Q: What surface of the target, Yarrowia YALI0C16049p, does this 64-residue minibinder cover?

The target sequence is: MTMELYSYVGNSRSYAIFYILDKAGVKFTLKESLKGGVFPEDMDARFPLRKIPDLVDGDFHLRETMAVTTYLGEKYADKLGNFVPLTTLEHTKALEWMSFANTEHIPTCSLAGLMIMGQREYVQKDFARLVGIANRNVDVVLEPFLKNNTFLIGERLTYVDVFVAGATLRGFTQLWDKKWQAAHPHFTRWFKTVVNQPEFVKLFGETELCQVFKAPK

The starting binder sequence is: SSPNMVRVNFSDYSPEERKKLKRFLKYYKENHGSSPISVDFDDDSEFVLPKSVYFQFLDLLYFF

Computed backbone of the complex, before any changes:
């Protein structure tokens, strides 16, 4: 049975998926999507929205990063052990964290990043609003939680930490500089812990955090 | 080259993609201080990037 993943390495919504597949030793075909502005020839027939990540597992087709991540975690749970949520409450909190990351951090960090790169017109007011939302999410949710918790689910690393780290990575590499990191020590400690895991470094390389933020001109 | 490095050649990219790559690399160097990235920004350059920097460029370049 052949597993196919429509994505590319470094896609903000795909960190946990690549991590699960590697950690579980799953063989799959990477159908590189949107790399160079090009989709695989069969993309429109299988996934007409042209959004990634998308998964094909035999006759089973699945879109949506949260669904694909959850599916793979459950399918390979025996190989993943404590890396997956284990109880009903842990699964419920995993859904809450992934939904939070997918709806509150990816849209804000990614759009701010597009303004920095010049793919979206820089408008200072709009940029400040997006960064403000991302910062408030950290101040209200992530920093207070991680003050008293080493990881997001239970007392161990799970794919939920990798999912949320992927969603916030653009913030740490482009927005949240050394001064900001010093003001958010628990979130920063958690992020460094996740992205410096040997498996994370193997898959995605070493993550260099923003030193000095400079707004786009 | 190092297994943590990716070779990049500007000739492999369209004029539009080269502009985005140069903008990203200038931003990255300015925001990361003593970055290991050694890039001469002329259009004919071949250079080497840390793996994670290359992946971040791909993700931002092609958005979604």
């Amino acid at each position: 049975m052949t597993m196919e993943l429509y994505s590319y390495v470094g896609n903000s919504r795909s960190y946990a998926i690549f991590y699960i597949l590697d950690k579980a030793g799953v063989k799959f075909t990477l159908k590189e999507s949107l790399k160079g502005g090009v989709f695989p020839e069969d993309m429109d027939a299988r996934f007409p929205l042209r959004k990634i990540p998308d998964l094909v597992d035999g006759d089973f087709h699945l879109r949506e990063t949260m669904a694909v991540t959850t599916y793979l975690g459950e399918k390979y749970a025996d190989k993943l052990g404590n890396f997956v949520p284990l109880t009903t409450l842990e699964h419920t909190k995993a859904l809450e964290w992934m939904s939070f990351a997918n709806t509150e951090h990816i849209p804000t960090c990614s759009l701010a990043g597009l303004m920095i790169m010049g793919q979206r017109e820089y408008v200072q007011k709009d940029f400040a609003r997006l960064v403000g939302i991302a910062n408030r999410n950290v101040d209200v949710v992530l920093e207070p939680f991680l003050k008293n918790n080493t990881f997001l689910i239970g007392e161990r690393l799970t794919y939920v930490d990798v999912f949320v780290a992927g969603a916030t990575l653009r913030g740490f590499t482009q927005l949240w500089d050394k001064k900001w990191q010093a003001a958010h020590p628990h979130f920063t400690r958690w992020f460094k812990t996740v992205v410096n895991q040997p498996e994370f470094v193997k898959l995605f390389g070493e993550t260099e955090l923003c030193q000095v933020f400079k707004a786009p001109k | 080259s190092s297994p943590n490095m990716v070779r990049v050649n500007f000739s492999d990219y369209s004029p539009e993609e080269r502009k985005k790559l140069k903008r990203f690399l200038k931003y990255y160097k300015e925001n990361h201080g003593s970055s290991p990235i050694s890039v001469d920004f002329d259009d004919d350059s071949e250079f080497v990037l840390p793996k994670s920097v290359y992946f971040q460029f791909l993700d931002l370049l092609y958005f979604f």

A: Two binder helices and their adjoining loops cover a patch formed by the target's N-terminal loops, several helices and its C-terminal tail. The patch mixes nonpolar side chains, charged groups and exposed backbone. All structures and outcomes here are computed predictions, plausible but untested by experiment.

Q: Binder Arg23, in the first helix, hydrogen-bonds to the backbone of target Ile116 and Met117 and rests against Met117 and Gly118. What does R23K do?

A: Computed binding is essentially unchanged, so the start remains the running best. Lysine still touches Met117 but loses the hydrogen bonds, which suggests they contribute little.

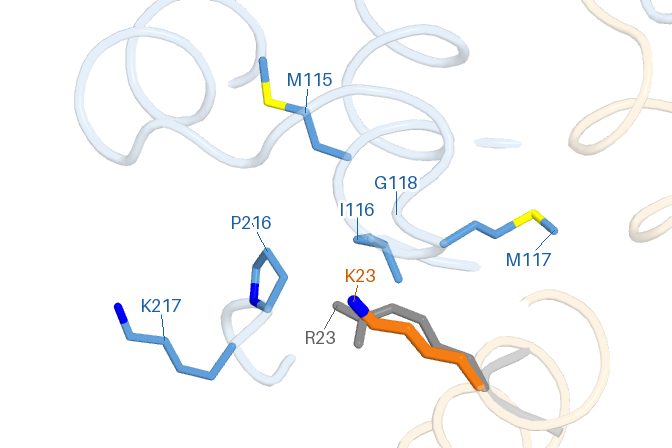
R23K beside target Ile116, Met117 and Gly118, with the old side chain gray, the new one orange and target residues blue. Here and below, any dashes link polar atoms that lie close in one sampled model; the text goes by what most predictions agree on, which may be fewer bonds.

Q: In the second helix, binder Ser52 sits against target Gly205 and bonds to the Glu206 backbone. What about S52K?

A: The variant is predicted to bind more weakly, and its placement is uncertain. A long lysine may not fit so close to the target's backbone.

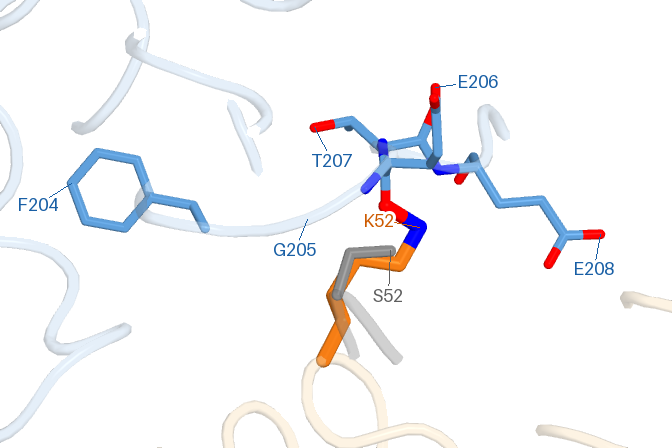
S52K beside target Phe204, Gly205 and Glu206.

Q: Binder Phe24 touches target Met117, Tyr62 touches target Leu34 and Gly37, and Phe63 touches target Ser110 and Leu114. How does F24A/Y62Q/F63R fare?

A: Computed binding goes down, with no dependable picture of the complex. Removing three aromatic rings probably costs nonpolar packing, though their separate shares are unknown.

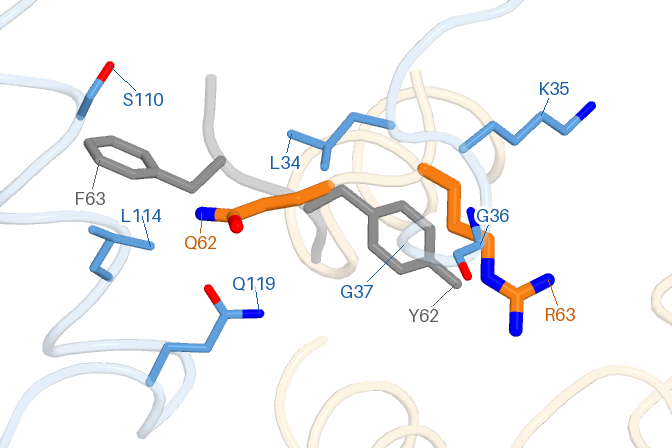
Y62Q and F63R, overlaid on the earlier pose, near target Leu34, Gly37, Ser110 and Leu114.

Q: F24M/F57Y/L60R changes Phe24 again, along with Phe57, which has no consistent partner, and Leu60, which meets target Met117, Arg170 and Gln119. What happens?

A: The predicted effect is negative, and the new contacts are unresolved. An arginine beside target Arg170 could be repelled, but the other substitutions may matter too.

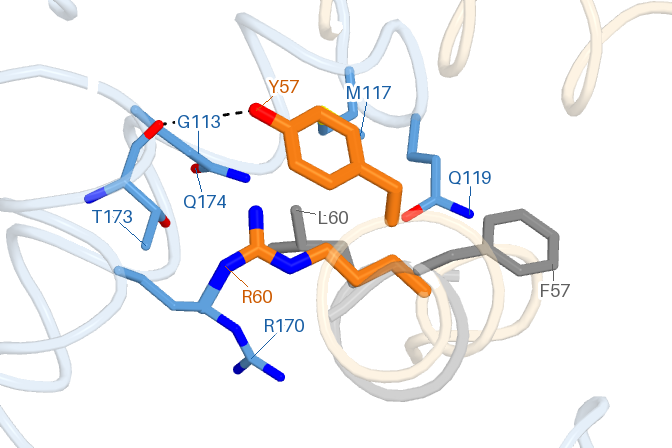
L60R and F57Y near target Met117, Gln119 and Arg170.

Q: And S35G/F55N/L60N? Besides Leu60, it replaces Ser35, which grazes target Glu208, and Phe55, which covers target Val9, Gly10 and Phe204.

A: It is predicted to bind more weakly and finds no clear orientation. Polar asparagines are probably poor replacements for two hydrophobic interface residues.

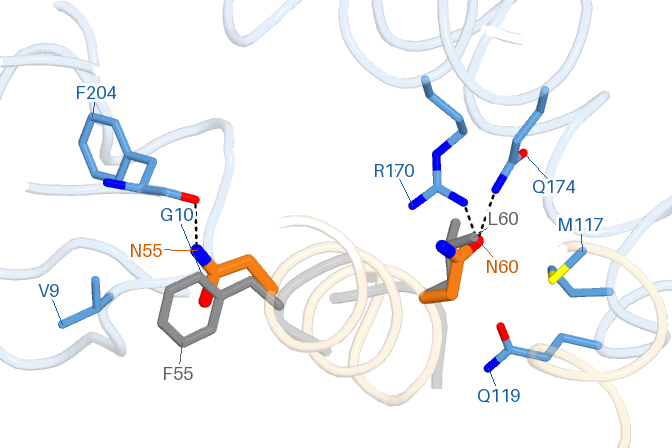
L60N and F55N near target Val9, Met117, Arg170 and Phe204.

Q: Binder His32, in a loop, nestles against target Thr173, Glu208, Leu209 and Cys210, hydrogen-bonding to backbone there. What does H32D do?

A: Computed binding falls, and the binder cannot be placed reliably. Aspartate likely fails to replace histidine as a hydrogen-bond donor, and it brings a negative charge near Glu208.

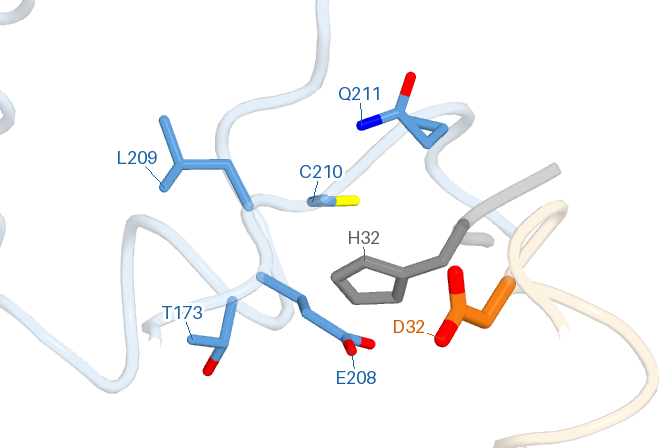
H32D beside target Thr173, Glu208, Leu209 and Cys210.

Q: What about F55L alone, where the binder's ring lies on target Val9, Gly10 and Phe204?

A: This variant is predicted to bind more tightly and becomes the running best. Leucine keeps the same partners, perhaps fitting the nonpolar patch with less crowding. Elsewhere, binder Tyr62 gains contacts with target Tyr8 and Gly36, while binder Ser52 loses its bond to Glu206.

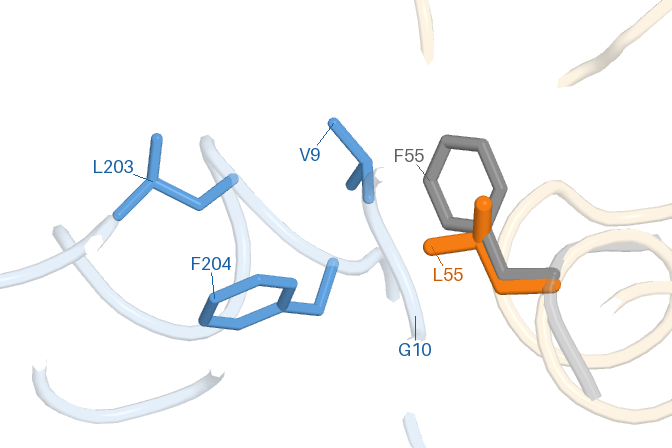
F55L beside target Val9, Gly10 and Phe204.

Q: Y13L/R23Y/D59E replaces Tyr13, which has no regular contact, Arg23 beside target Met117, and Asp59. That aspartate hydrogen-bonds to target Tyr8 and Ser12 and forms a salt bridge with Arg170. What follows?

A: Computed binding drops sharply, leaving no trustworthy arrangement. Glutamate keeps the charge, but its extra length may disrupt that polar network. The other two substitutions could share the blame.

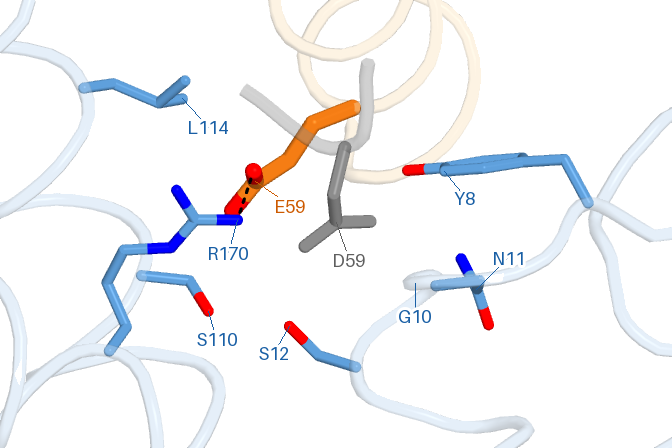
D59E among target Tyr8, Ser12 and Arg170.

Q: E30K/L55F/F64L restores the ring where Leu55 meets target Val9, Gly10 and Phe204. Binder Glu30 only brushes target Val212, and Phe64 skims target Arg50 and Lys51. How does it compare?

A: The predicted effect is negative. Lys30 stays peripheral, Phe55 has the same partners, and Leu64 touches target Leu34 and Phe39 while its backbone bonds to Arg13. Undoing F55L is a plausible cause, though it is not isolated here.

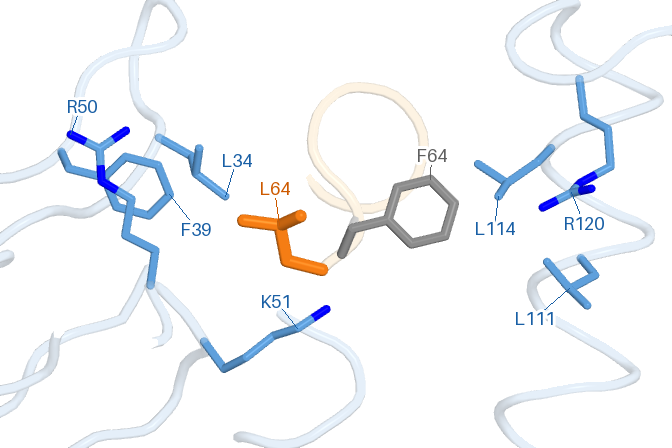
F64L near target Leu34, Phe39, Arg50 and Lys51.

Q: Binder Asn4 makes only glancing contact with target Val201, Gly205 and Glu206. What does N4H do?

A: The predicted effect is neutral, so it is not kept. Histidine settles against Val201, but several first-helix contacts disappear, possibly offsetting that gain.

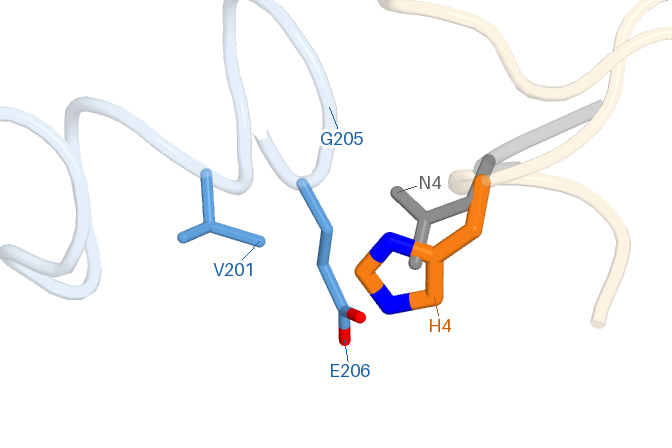
N4H beside target Val201, Gly205 and Glu206.

Q: P3F/N4I/G33P changes that same asparagine, plus Pro3, which has no stable partner, and Gly33, which just reaches target Gln211. What is the result?

A: Computed binding goes up substantially, making this the running best. Phe3 lies against target Glu206 and Glu208, while Ile4 touches Val201 and bonds through its backbone to Glu206. Pro33 meets Gln211, which also gains a bond from binder Ser34. Added nonpolar contact and a stiffer loop may both help, but no single substitution can take the credit.

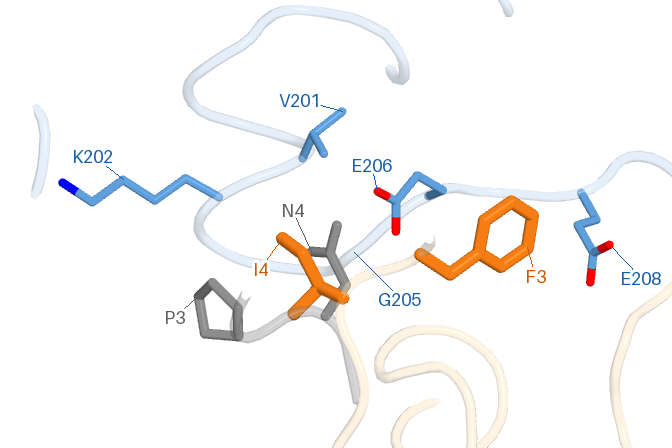
N4I and P3F near target Val201, Glu206 and Glu208.

Q: Binder Arg23 still contacts target Ile116 and Met117, Asn31 touches target Cys210 and pairs backbones with Gln211 and Val212, and Phe64 now rests on target Leu114. What about R23K/N31T/F64L?

A: It is predicted to bind more tightly, and all three substitutions join the running best. Thr31 keeps the backbone pairing and packs against target Val212 and Lys214. Lys23 touches Met117, and the Leu64 backbone bonds to target Arg13. Since R23K was neutral earlier, the gain may come from the other two, perhaps through threonine's branched side chain lying along the tail.

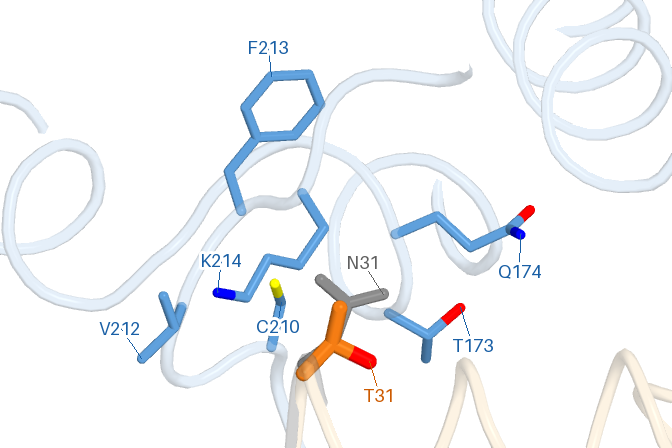
N31T beside target Cys210, Val212 and Lys214.

Q: Binder Ile4 contacts target Val201 and Glu206, Lys20 hydrogen-bonds to target Gln119, and Phe24 leans on target Met117. How does I4Q/K20L/F24Q do?

A: It is predicted to bind far more weakly. The binder shifts, Gln4 and Leu20 have no lasting contacts, and Gln24 meets Gln119 instead of Met117. Losing hydrophobic anchors at two separate sites may explain the movement.

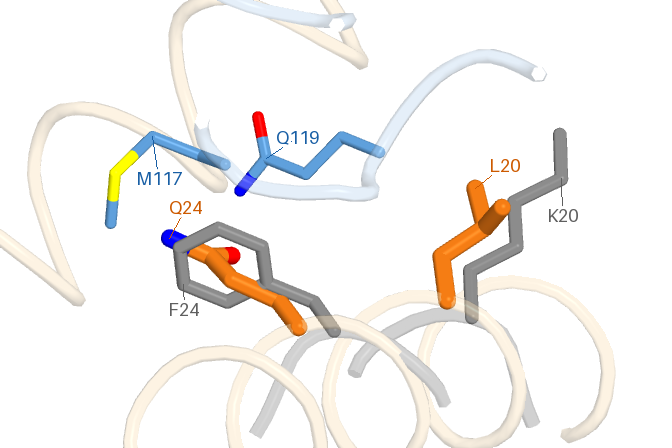
F24Q and K20L near target Met117 and Gln119, with the earlier binder overlaid on the variant's pose.

Q: And F3I/L61Q/Y62F? Binder Phe3 spans target Glu206 and Glu208, Leu61 grazes target Gln119, and Tyr62 lies on target Tyr8, Leu34 and Lys35.

A: Computed binding goes down. Ile3 reaches only Glu206, Gln61 remains marginal, and Phe62 keeps Tyr8 and Leu34 while trading Lys35 for Gly37. Reduced coverage at position 3 is one possible reason.

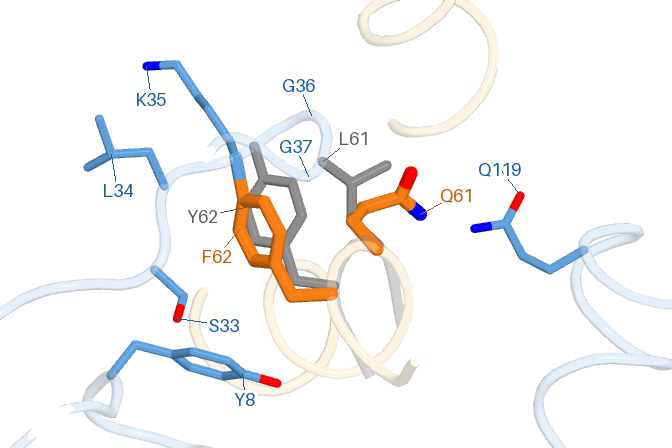
Y62F and L61Q near target Tyr8, Leu34, Lys35 and Gln119.

Q: Binder Tyr28 bonds to target Glu208, binder Lys51 to the backbone of target Lys202 and Leu203, and Asp59 to target Tyr8, Ser12 and Arg170. What does Y28H/K51W/D59V do?

A: The predicted effect is strongly negative. His28 keeps the Glu208 bond and Trp51 keeps the one to Leu203, but Val59 leaves the polar site for target Leu114 and Met117. Losing aspartate's hydrogen bonds and salt bridge is the likeliest cause, though the bulky tryptophan may contribute.

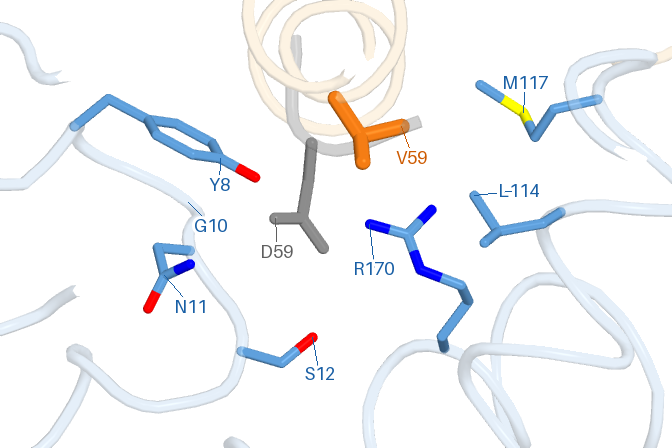
D59V among target Tyr8, Ser12, Leu114, Met117 and Arg170.

Q: E30I/D59T/L61Q alters the same aspartate, along with Glu30, now against target Lys214, and Leu61, at the edge of target Gln119. How does it fare?

A: It is predicted to bind more weakly. Ile30 and Gln61 keep their predecessors' contacts. Thr59 bonds to the backbone of target Gly10 and touches Arg170, but a neutral hydroxyl probably cannot make up for the lost carboxylate.

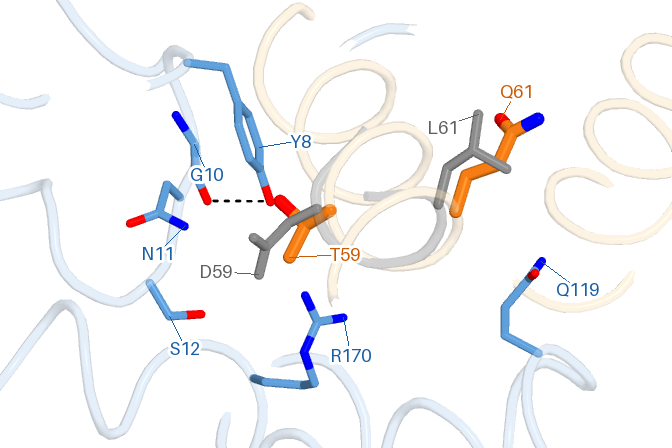
D59T and L61Q near target Gly10, Gln119 and Arg170.

Q: Which design is best overall?

A: The one carrying P3F/N4I/R23K/N31T/G33P/F55L/F64L. It is predicted to bind far more tightly than the start, with a confidently modelled interface.

Its sequence is: SSFIMVRVNFSDYSPEERKKLKKFLKYYKETHPSSPISVDFDDDSEFVLPKSVYLQFLDLLYFL

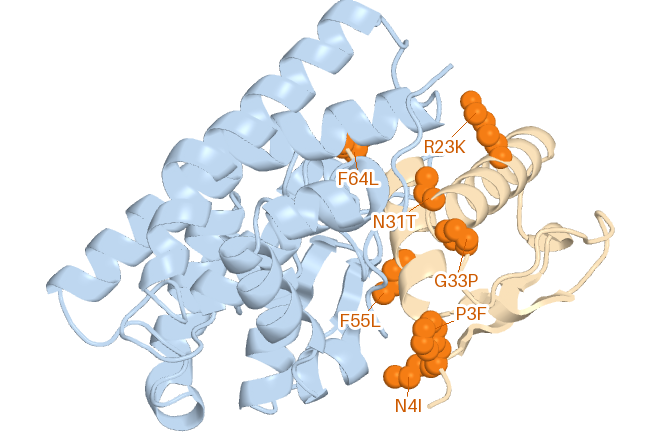
The final complex, with the target pale blue, the binder pale orange and side chains that differ from the start as orange spheres.

Q: What does this target want from a binder?

A: The predictions favor two polar anchors on the binder: Asp59, a short acid facing target Tyr8, Ser12 and Arg170, and His32, bonding to backbone around target Thr173 and Glu208. Every replacement of Asp59 lowers computed binding, although each comes with other substitutions.

Around those anchors, they favor hydrophobic packing: leucine over phenylalanine at binder position 55, Phe24 and Leu60 against target Met117, and aromatic rings at binder positions 62 and 63. Toward the target's C-terminus, they favor binder Phe3, Ile4, Thr31 and Pro33. Apart from Leu55, these preferences rest on combined substitutions.

Binder position 23 accepts arginine or lysine. The predictions argue against lysine in place of the small Ser52, aspartate at position 32, and variants that trade the hydrophobic contacts for polar or charged side chains.